Interviewer: The target is a NIPSNAP family protein from Actinomycetes, or possibly one domain of it: MFYEIRRENGFPGKGDDLARSMADQVIPVHEANGMTVLGSFRIPDEDAVVWIRRFTSVAEKVEILEAVHESAEWQGIEEAVAGVVKNSETTRLEALPGSALQ

The starting binder is a nanobody, numbered sequentially along its chain: QVQLQESGGGLVQAGGSLRLSCAASGRDLFTGDNGWFRQAPGKEREFVAAIYFYFGITNYADSVKGRFTISRDNAKNTVYLQMNSLKPEDTAVYYCAAAEGRGKPREYAYWGQGTQVTVSS

Co-folded model of the target and the binder:
């Protein structure tokens, strides 16, 4: 089991649009395809969103992301997402002993 | 205008390896999905491999899984296909493809001219 923190960097001035797209479209589509999303956050004063995901294995992560990519829901929103997301960064995390998230 | 140029094809014996490269030229960079396709004489063009920009994951045709690896070097504006354990059935012209850009990441708008791969038994 591991976690990821993913930062979505939006185009300049698109932070509100990015946050809406993440909350209303992107994250719900990922959850509908079996992703466990622990939280999502707007970074104040930046055009960026951070979200935290949990996976049981790398194989599960790949299966979920392939399912999202192939889903009708993703295909229906991907052009709009490309209009607000400039780039993304993902960092793999493992829980420390005593972390509230295990 | 993106122009794609494949290289690295050639003649190789069964069991051998080749690495194909696809260099993009022009002002546009690879900002969407990238793929490799192939066409054997008398057959339809078939999917080989893709790398999906937003997700950072790869997909392969069943016939090449475990033998072929797609990768991308954004700094060099280049996509690669590493082909290991080659079989005579892999003989084909290989084409690279790129999405038009961020607004159309799933539609391959740009195609190379192809590079011949011939695997002898």

Where do they meet?

Designer: The nanobody's CDR loops lie against the target's helices around His69, Trp74 and Glu78, and reach strand residues Arg6, Glu8 and Lys86. The structures and every effect on binding are computed predictions, not measurements.

Interviewer: Take p.Arg102Tyr, in CDR3. What does the arginine touch?

Designer: It hydrogen-bonds to the backbone of the target's Val85 and Lys86 and rests against Lys86. With tyrosine, predicted binding is about the same. The ring lies on target Trp74, Val81 and Ala82, and the residue hydrogen-bonds to Glu78 and the Val85 backbone. One set of contacts seems to offset another, so the starting design remains the current lead.

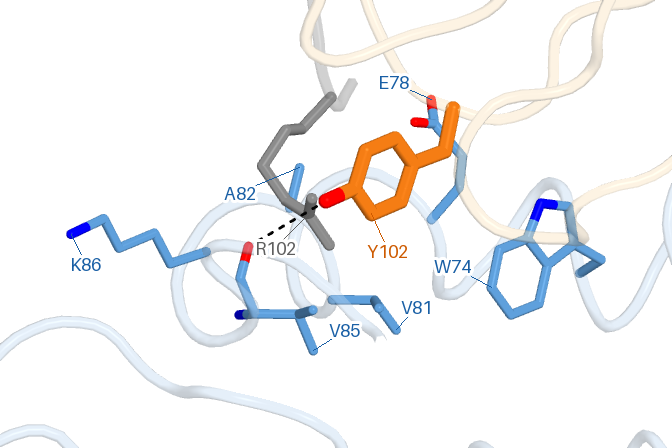
The p.Arg102Tyr site with target Trp74, Glu78, Val81, Ala82, Val85 and Lys86, showing the old side chain in gray, the new in orange and target residues in blue. Each close-up shows one of several predicted models, with close polar atoms joined by dashes; the text follows the consensus of the predictions, so the two can differ.

Interviewer: What about p.Pro105Thr, in the same loop?

Designer: The proline rests on the target's Glu78. Threonine is strongly disfavored by the calculation, and no reliable binding arrangement emerges. A polar hydroxyl may suit this spot poorly, though that is a guess.

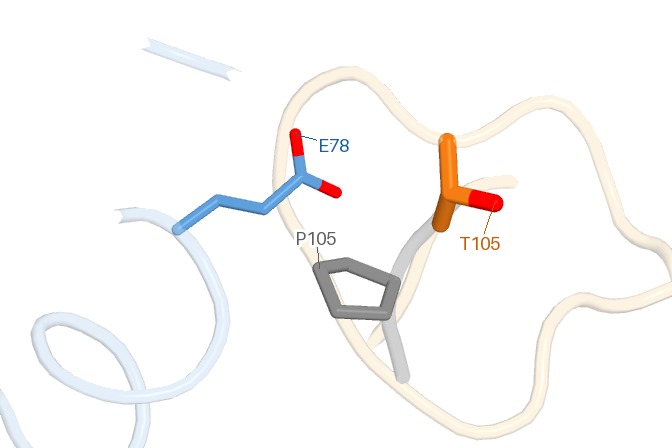
The p.Pro105Thr variant overlaid on the earlier pose, with target Glu78.

Interviewer: And its neighbour, with p.Arg106Ser?

Designer: This CDR3 arginine hydrogen-bonds to the target's His69, including its backbone, forms a salt bridge with Glu70 and leans on Gln75. Predicted binding is much weaker with serine, and the nanobody cannot be placed with confidence. Serine probably lacks both the reach and the charge for that acidic surface.

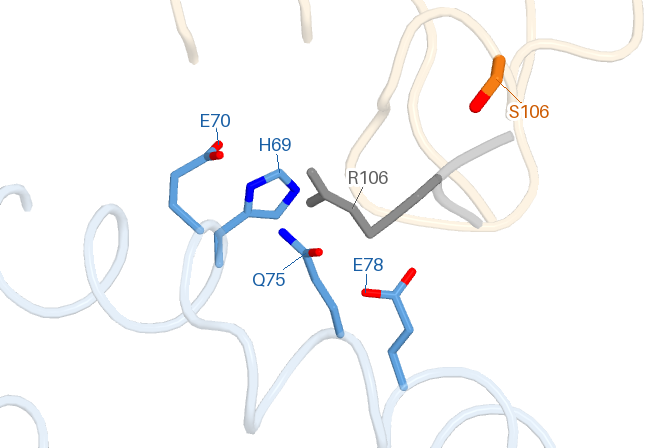
The p.Arg106Ser variant overlaid on the earlier pose, with target His69, Glu70, Gln75 and Glu78.

Interviewer: How does p.Asp33Gln fare, in CDR1?

Designer: The aspartate hydrogen-bonds to the target's His69. The predicted effect of glutamine is negative, and the docking becomes uncertain. A longer, neutral side chain may be a poorer partner for the histidine. Aspartate stays.

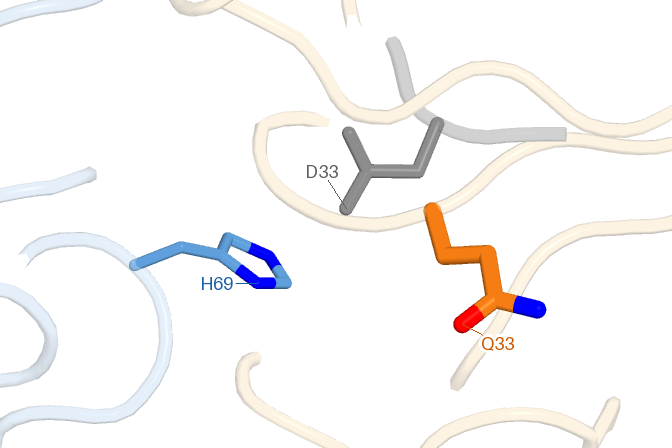
The p.Asp33Gln site with target His69.

Interviewer: What happens with p.Gly103Ser?

Designer: This CDR3 glycine only grazes the target's Glu79 and Ala82. The calculation has no real preference between the two residues. The nanobody does adopt a different pose, with serine brushing target Lys61 and Leu65, so this says little about local fit. The mutation is not kept.

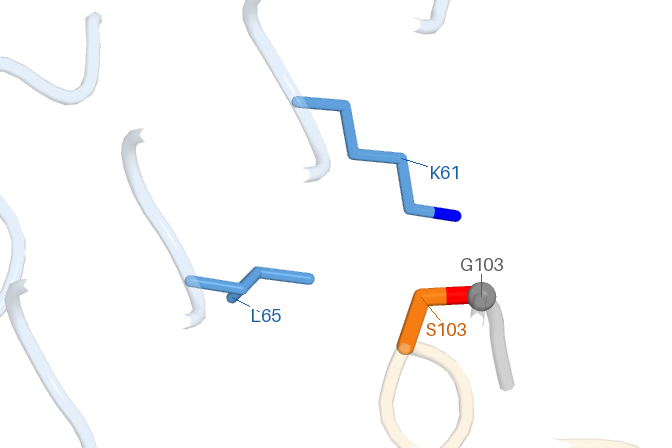
The p.Gly103Ser site with target Lys61 and Leu65, the old binder overlaid on the new pose.

Interviewer: In CDR2, what does p.Tyr52Lys do?

Designer: The tyrosine lies against the target's His69. With lysine, the modelled interface deteriorates sharply, leaving no dependable pose. A flexible, charged chain is probably a poor substitute for a flat ring against histidine.

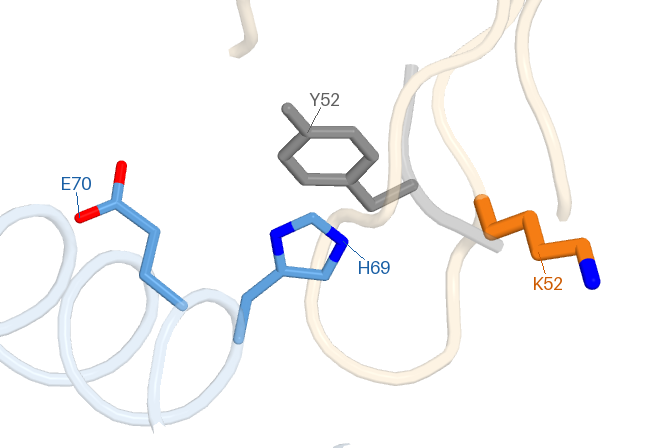
The p.Tyr52Lys site with target His69 and Glu70.

Interviewer: And p.Arg102Trp?

Designer: Again, the arginine bonds to the target's backbone at Val85 and Lys86. Tryptophan leaves predicted binding essentially unchanged. It covers target Trp74, Val81, Ala82 and Val85 without those hydrogen bonds, and the binder's Pro105 loses touch with target Glu78. As with tyrosine, this looks like an even trade, and arginine stays.

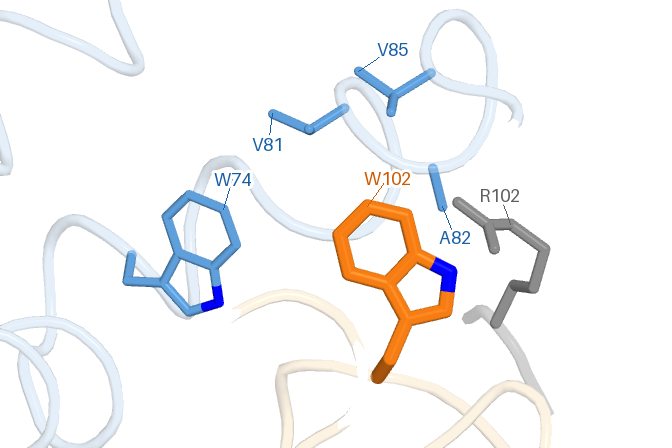
The p.Arg102Trp site with target Trp74, Val81, Ala82 and Val85, the old binder overlaid on the new pose.

Interviewer: How about p.Phe53Trp, in CDR2?

Designer: The phenylalanine has no consistent contact with the target. Tryptophan is predicted to strengthen binding, and this design becomes the current lead. It packs against target Glu78, Val81 and Ala82 and hydrogen-bonds to Glu78. The binder's Tyr54 also reaches target Val81, while its Asp33 loses the bond to target His69. The larger indole probably spans a gap to the helix, offering both nonpolar surface and an NH donor.

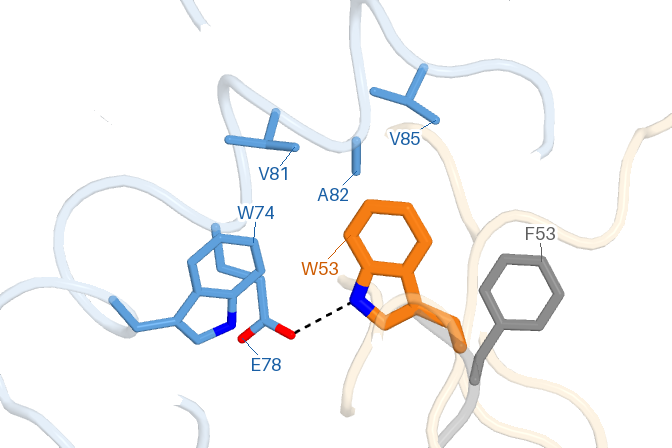
The p.Phe53Trp site with target Trp74, Glu78, Val81, Ala82 and Val85.

Interviewer: On that lead, what does p.Gly103Arg do?

Designer: The glycine now just skims the target's Glu79. The predicted effect is neutral. Arginine also only skims Glu79, forming no salt bridge, although the binder's Phe30 picks up target Lys86, Asn87 and Ser88. Being near an acid is evidently not enough, and the lead is unchanged.

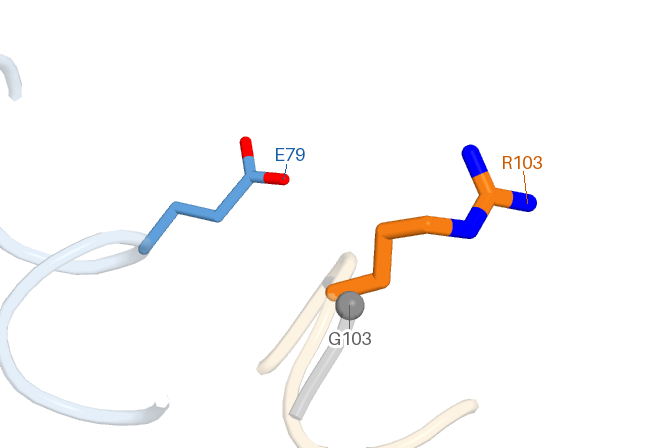
The p.Gly103Arg site with target Glu79.

Interviewer: And p.Tyr54Pro, in CDR2?

Designer: The tyrosine hydrogen-bonds through its backbone to the target's Arg6, bonds to Glu8, and packs among Glu8, Val26, Trp74, Val81 and Val85. Proline is predicted to weaken binding greatly, with no trustworthy pose. It has neither the ring nor the hydroxyl, and it restricts the backbone, any of which could matter.

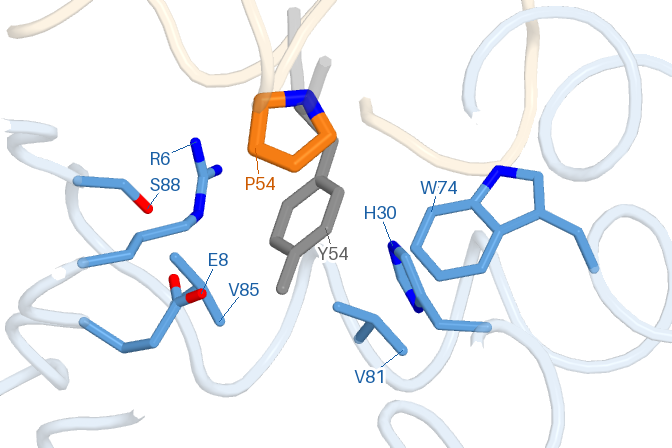
The p.Tyr54Pro variant overlaid on the earlier pose, with target Arg6, Glu8, His30, Trp74, Val81, Val85 and Ser88.

Interviewer: What does p.Gly103Ser do with the binder's Trp53 in place?

Designer: The glycine has only its glancing contact with target Glu79, and predicted binding hardly moves with serine. The contact stays marginal, while the binder's Phe30 meets target Lys86 and Asn87. Position 103 appears tolerant because it contributes little. Glycine is retained.

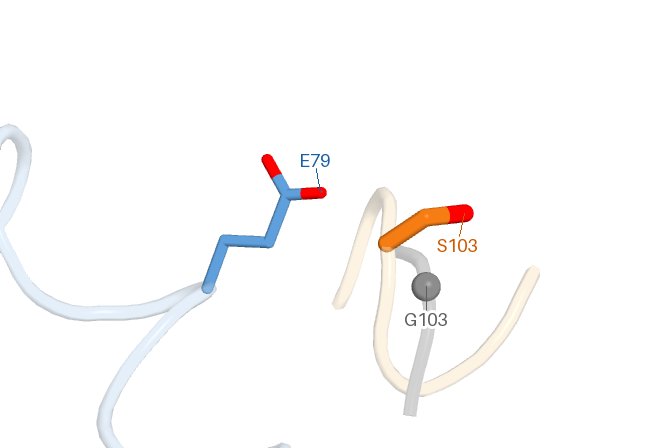
The p.Gly103Ser site with target Glu79.

Interviewer: What about p.Leu29Ile, in CDR1?

Designer: The leucine makes no lasting contact with the target. The modelled interface is neither better nor worse. Isoleucine stays out of contact too, which probably explains it, and the mutation is set aside.

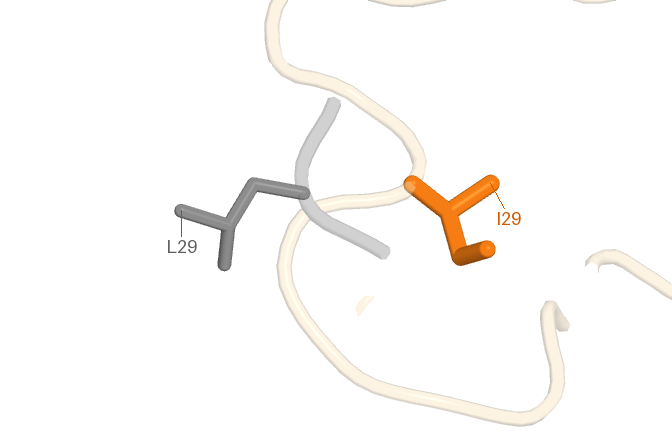
The p.Leu29Ile site, the old binder overlaid on the new pose, with no target residue near enough to draw.

Interviewer: How does p.Pro105Ile turn out?

Designer: The proline still sits on the target's Glu78. Predicted binding is about level. Isoleucine touches target Glu78 and Glu79, and the binder's Arg102 and Gly103 gain contacts, but its Trp53 lets go of target Glu78 and its Tyr54 of target Val81. These may cancel, and proline stays. So the ring is not essential. Isoleucine's nonpolar character may separate it from threonine, though the two are compared with different leads.

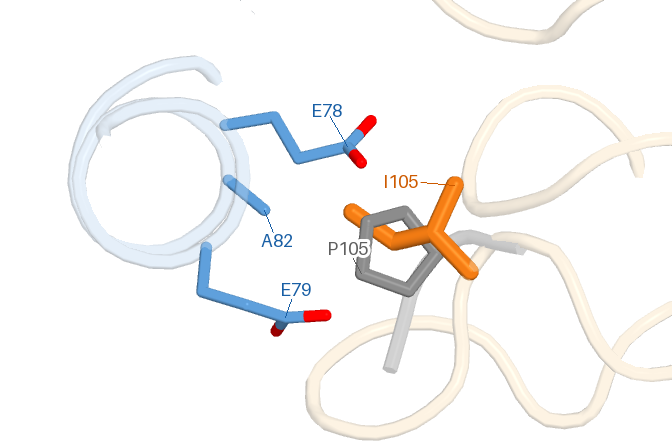
The p.Pro105Ile site with target Glu78, Glu79 and Ala82.

Interviewer: And p.Tyr54Ile?

Designer: That tyrosine links the target's Arg6 and Glu8 to the nonpolar patch around Trp74. The calculation heavily disfavors isoleucine and settles on no convincing pose. Isoleucine keeps the backbone NH that proline lacks, so together they suggest that tyrosine's long, hydroxyl-tipped aromatic side chain is what counts.

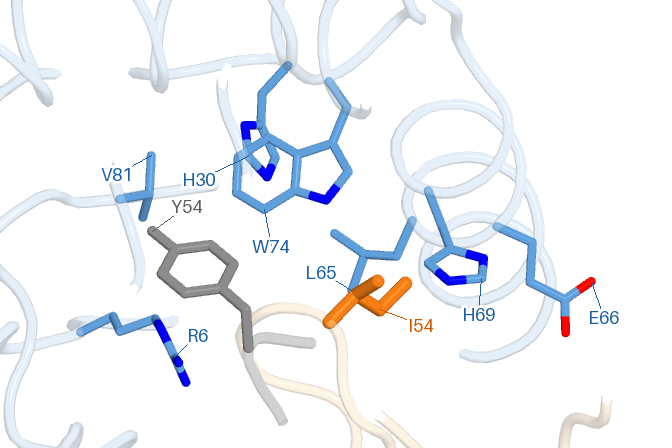
The p.Tyr54Ile site with target Arg6, His30, Leu65, Glu66, His69, Trp74 and Val81.

Interviewer: What does p.Arg106Asn do?

Designer: In the current lead, the arginine hydrogen-bonds to the target's His69, packs against His69, Gln75 and Glu78, and forms its salt bridge with Glu78. The predicted effect is strongly negative, and the placement is unreliable. Asparagine, like serine, is polar but short and uncharged, so length, positive charge or both seem necessary.

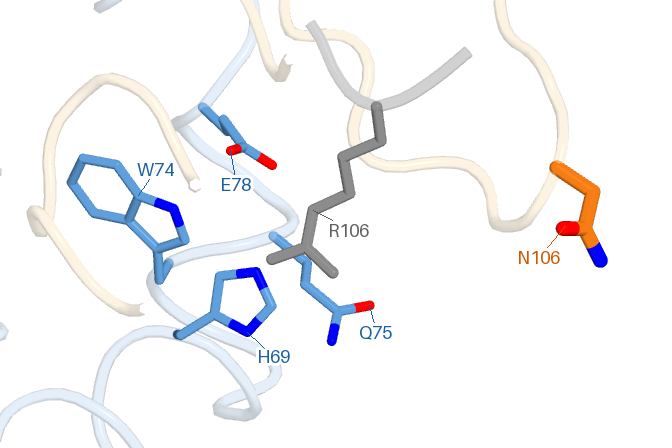
The p.Arg106Asn variant overlaid on the earlier pose, with target His69, Trp74, Gln75 and Glu78.

Interviewer: And p.Trp53Tyr?

Designer: The tryptophan bonds to the target's Glu78 and covers Glu78, Val81 and Ala82. With tyrosine, predicted binding is far weaker and no clear pose is found. The indole's shape and donor position may be what fits. The contacts do not explain why the drop is so large, given that phenylalanine supports a pose in the starting design.

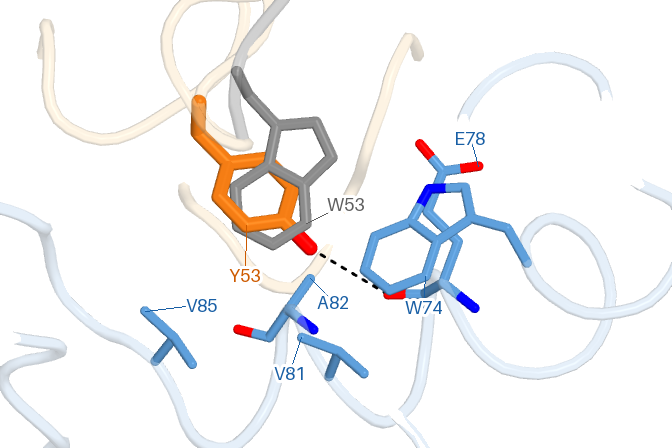
The p.Trp53Tyr site with target Trp74, Glu78, Val81, Ala82 and Val85.

Interviewer: What about p.Gly56Asp, in CDR2?

Designer: The glycine has no regular partner on the target. With aspartate the modelled interface improves, making this the current lead. It forms salt bridges with the target's Arg53 and Lys61, which probably outweigh the like charge of nearby target Glu4. The binder's Ile57 also gains target Val62, while its Tyr54 loses target Val81.

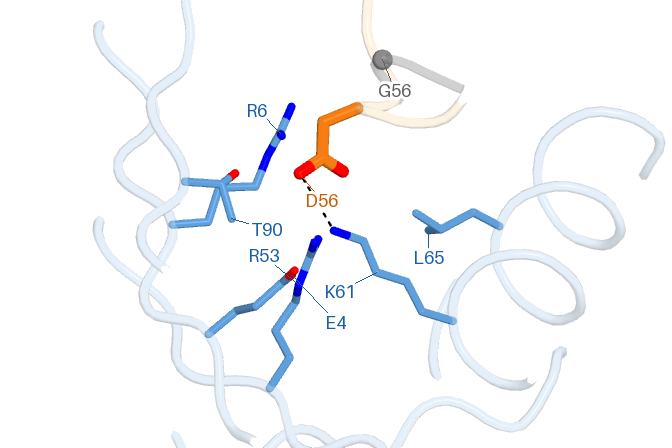
The p.Gly56Asp site with target Glu4, Arg6, Arg53, Lys61, Leu65 and Thr90.

Interviewer: Which design is best overall?

Designer: The one carrying p.Phe53Trp/p.Gly56Asp. Its predicted binding is much stronger than the starting design's, although confidence in the modelled interface is only moderate.

Its sequence is: QVQLQESGGGLVQAGGSLRLSCAASGRDLFTGDNGWFRQAPGKEREFVAAIYWYFDITNYADSVKGRFTISRDNAKNTVYLQMNSLKPEDTAVYYCAAAEGRGKPREYAYWGQGTQVTVSS

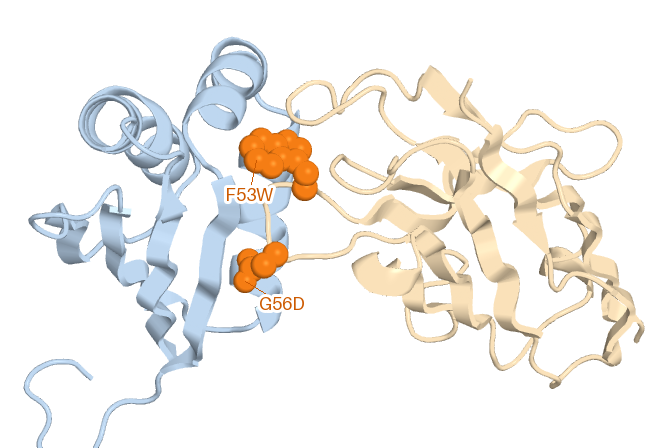
The whole final complex, with the target pale blue, the binder pale orange and the side chains that differ from the start as orange spheres.

Interviewer: So what does this target want from a binder?

Designer: The predictions favor an aromatic CDR2 with a well-placed acid. That means the binder's Tyr52 against target His69, its Trp53 on target Glu78, Val81 and Ala82, and its Tyr54 reaching target Arg6, Glu8 and Trp74. The binder's Asp56 pairs with the target's Arg53 and Lys61. Both gains come from CDR2 positions that start without steady contacts. The binder's Phe55 and Ile57 add nonpolar packing around target Leu65, though no mutation tests them.

In CDR3, the predictions favor arginine at 106, even though its only remaining contact in the best design is with target Gln75, and proline or isoleucine at 105. Binder positions 29, 102 and 103 accept the substitutions tried without benefit. In CDR1, aspartate at 33 is preferred to glutamine in the starting design, but ends up near the like charge of target Glu78, so its role is less certain.

The calculations argue against lysine at binder position 52, tyrosine at 53, proline or isoleucine at 54, threonine at 105, and short, neutral side chains at 106.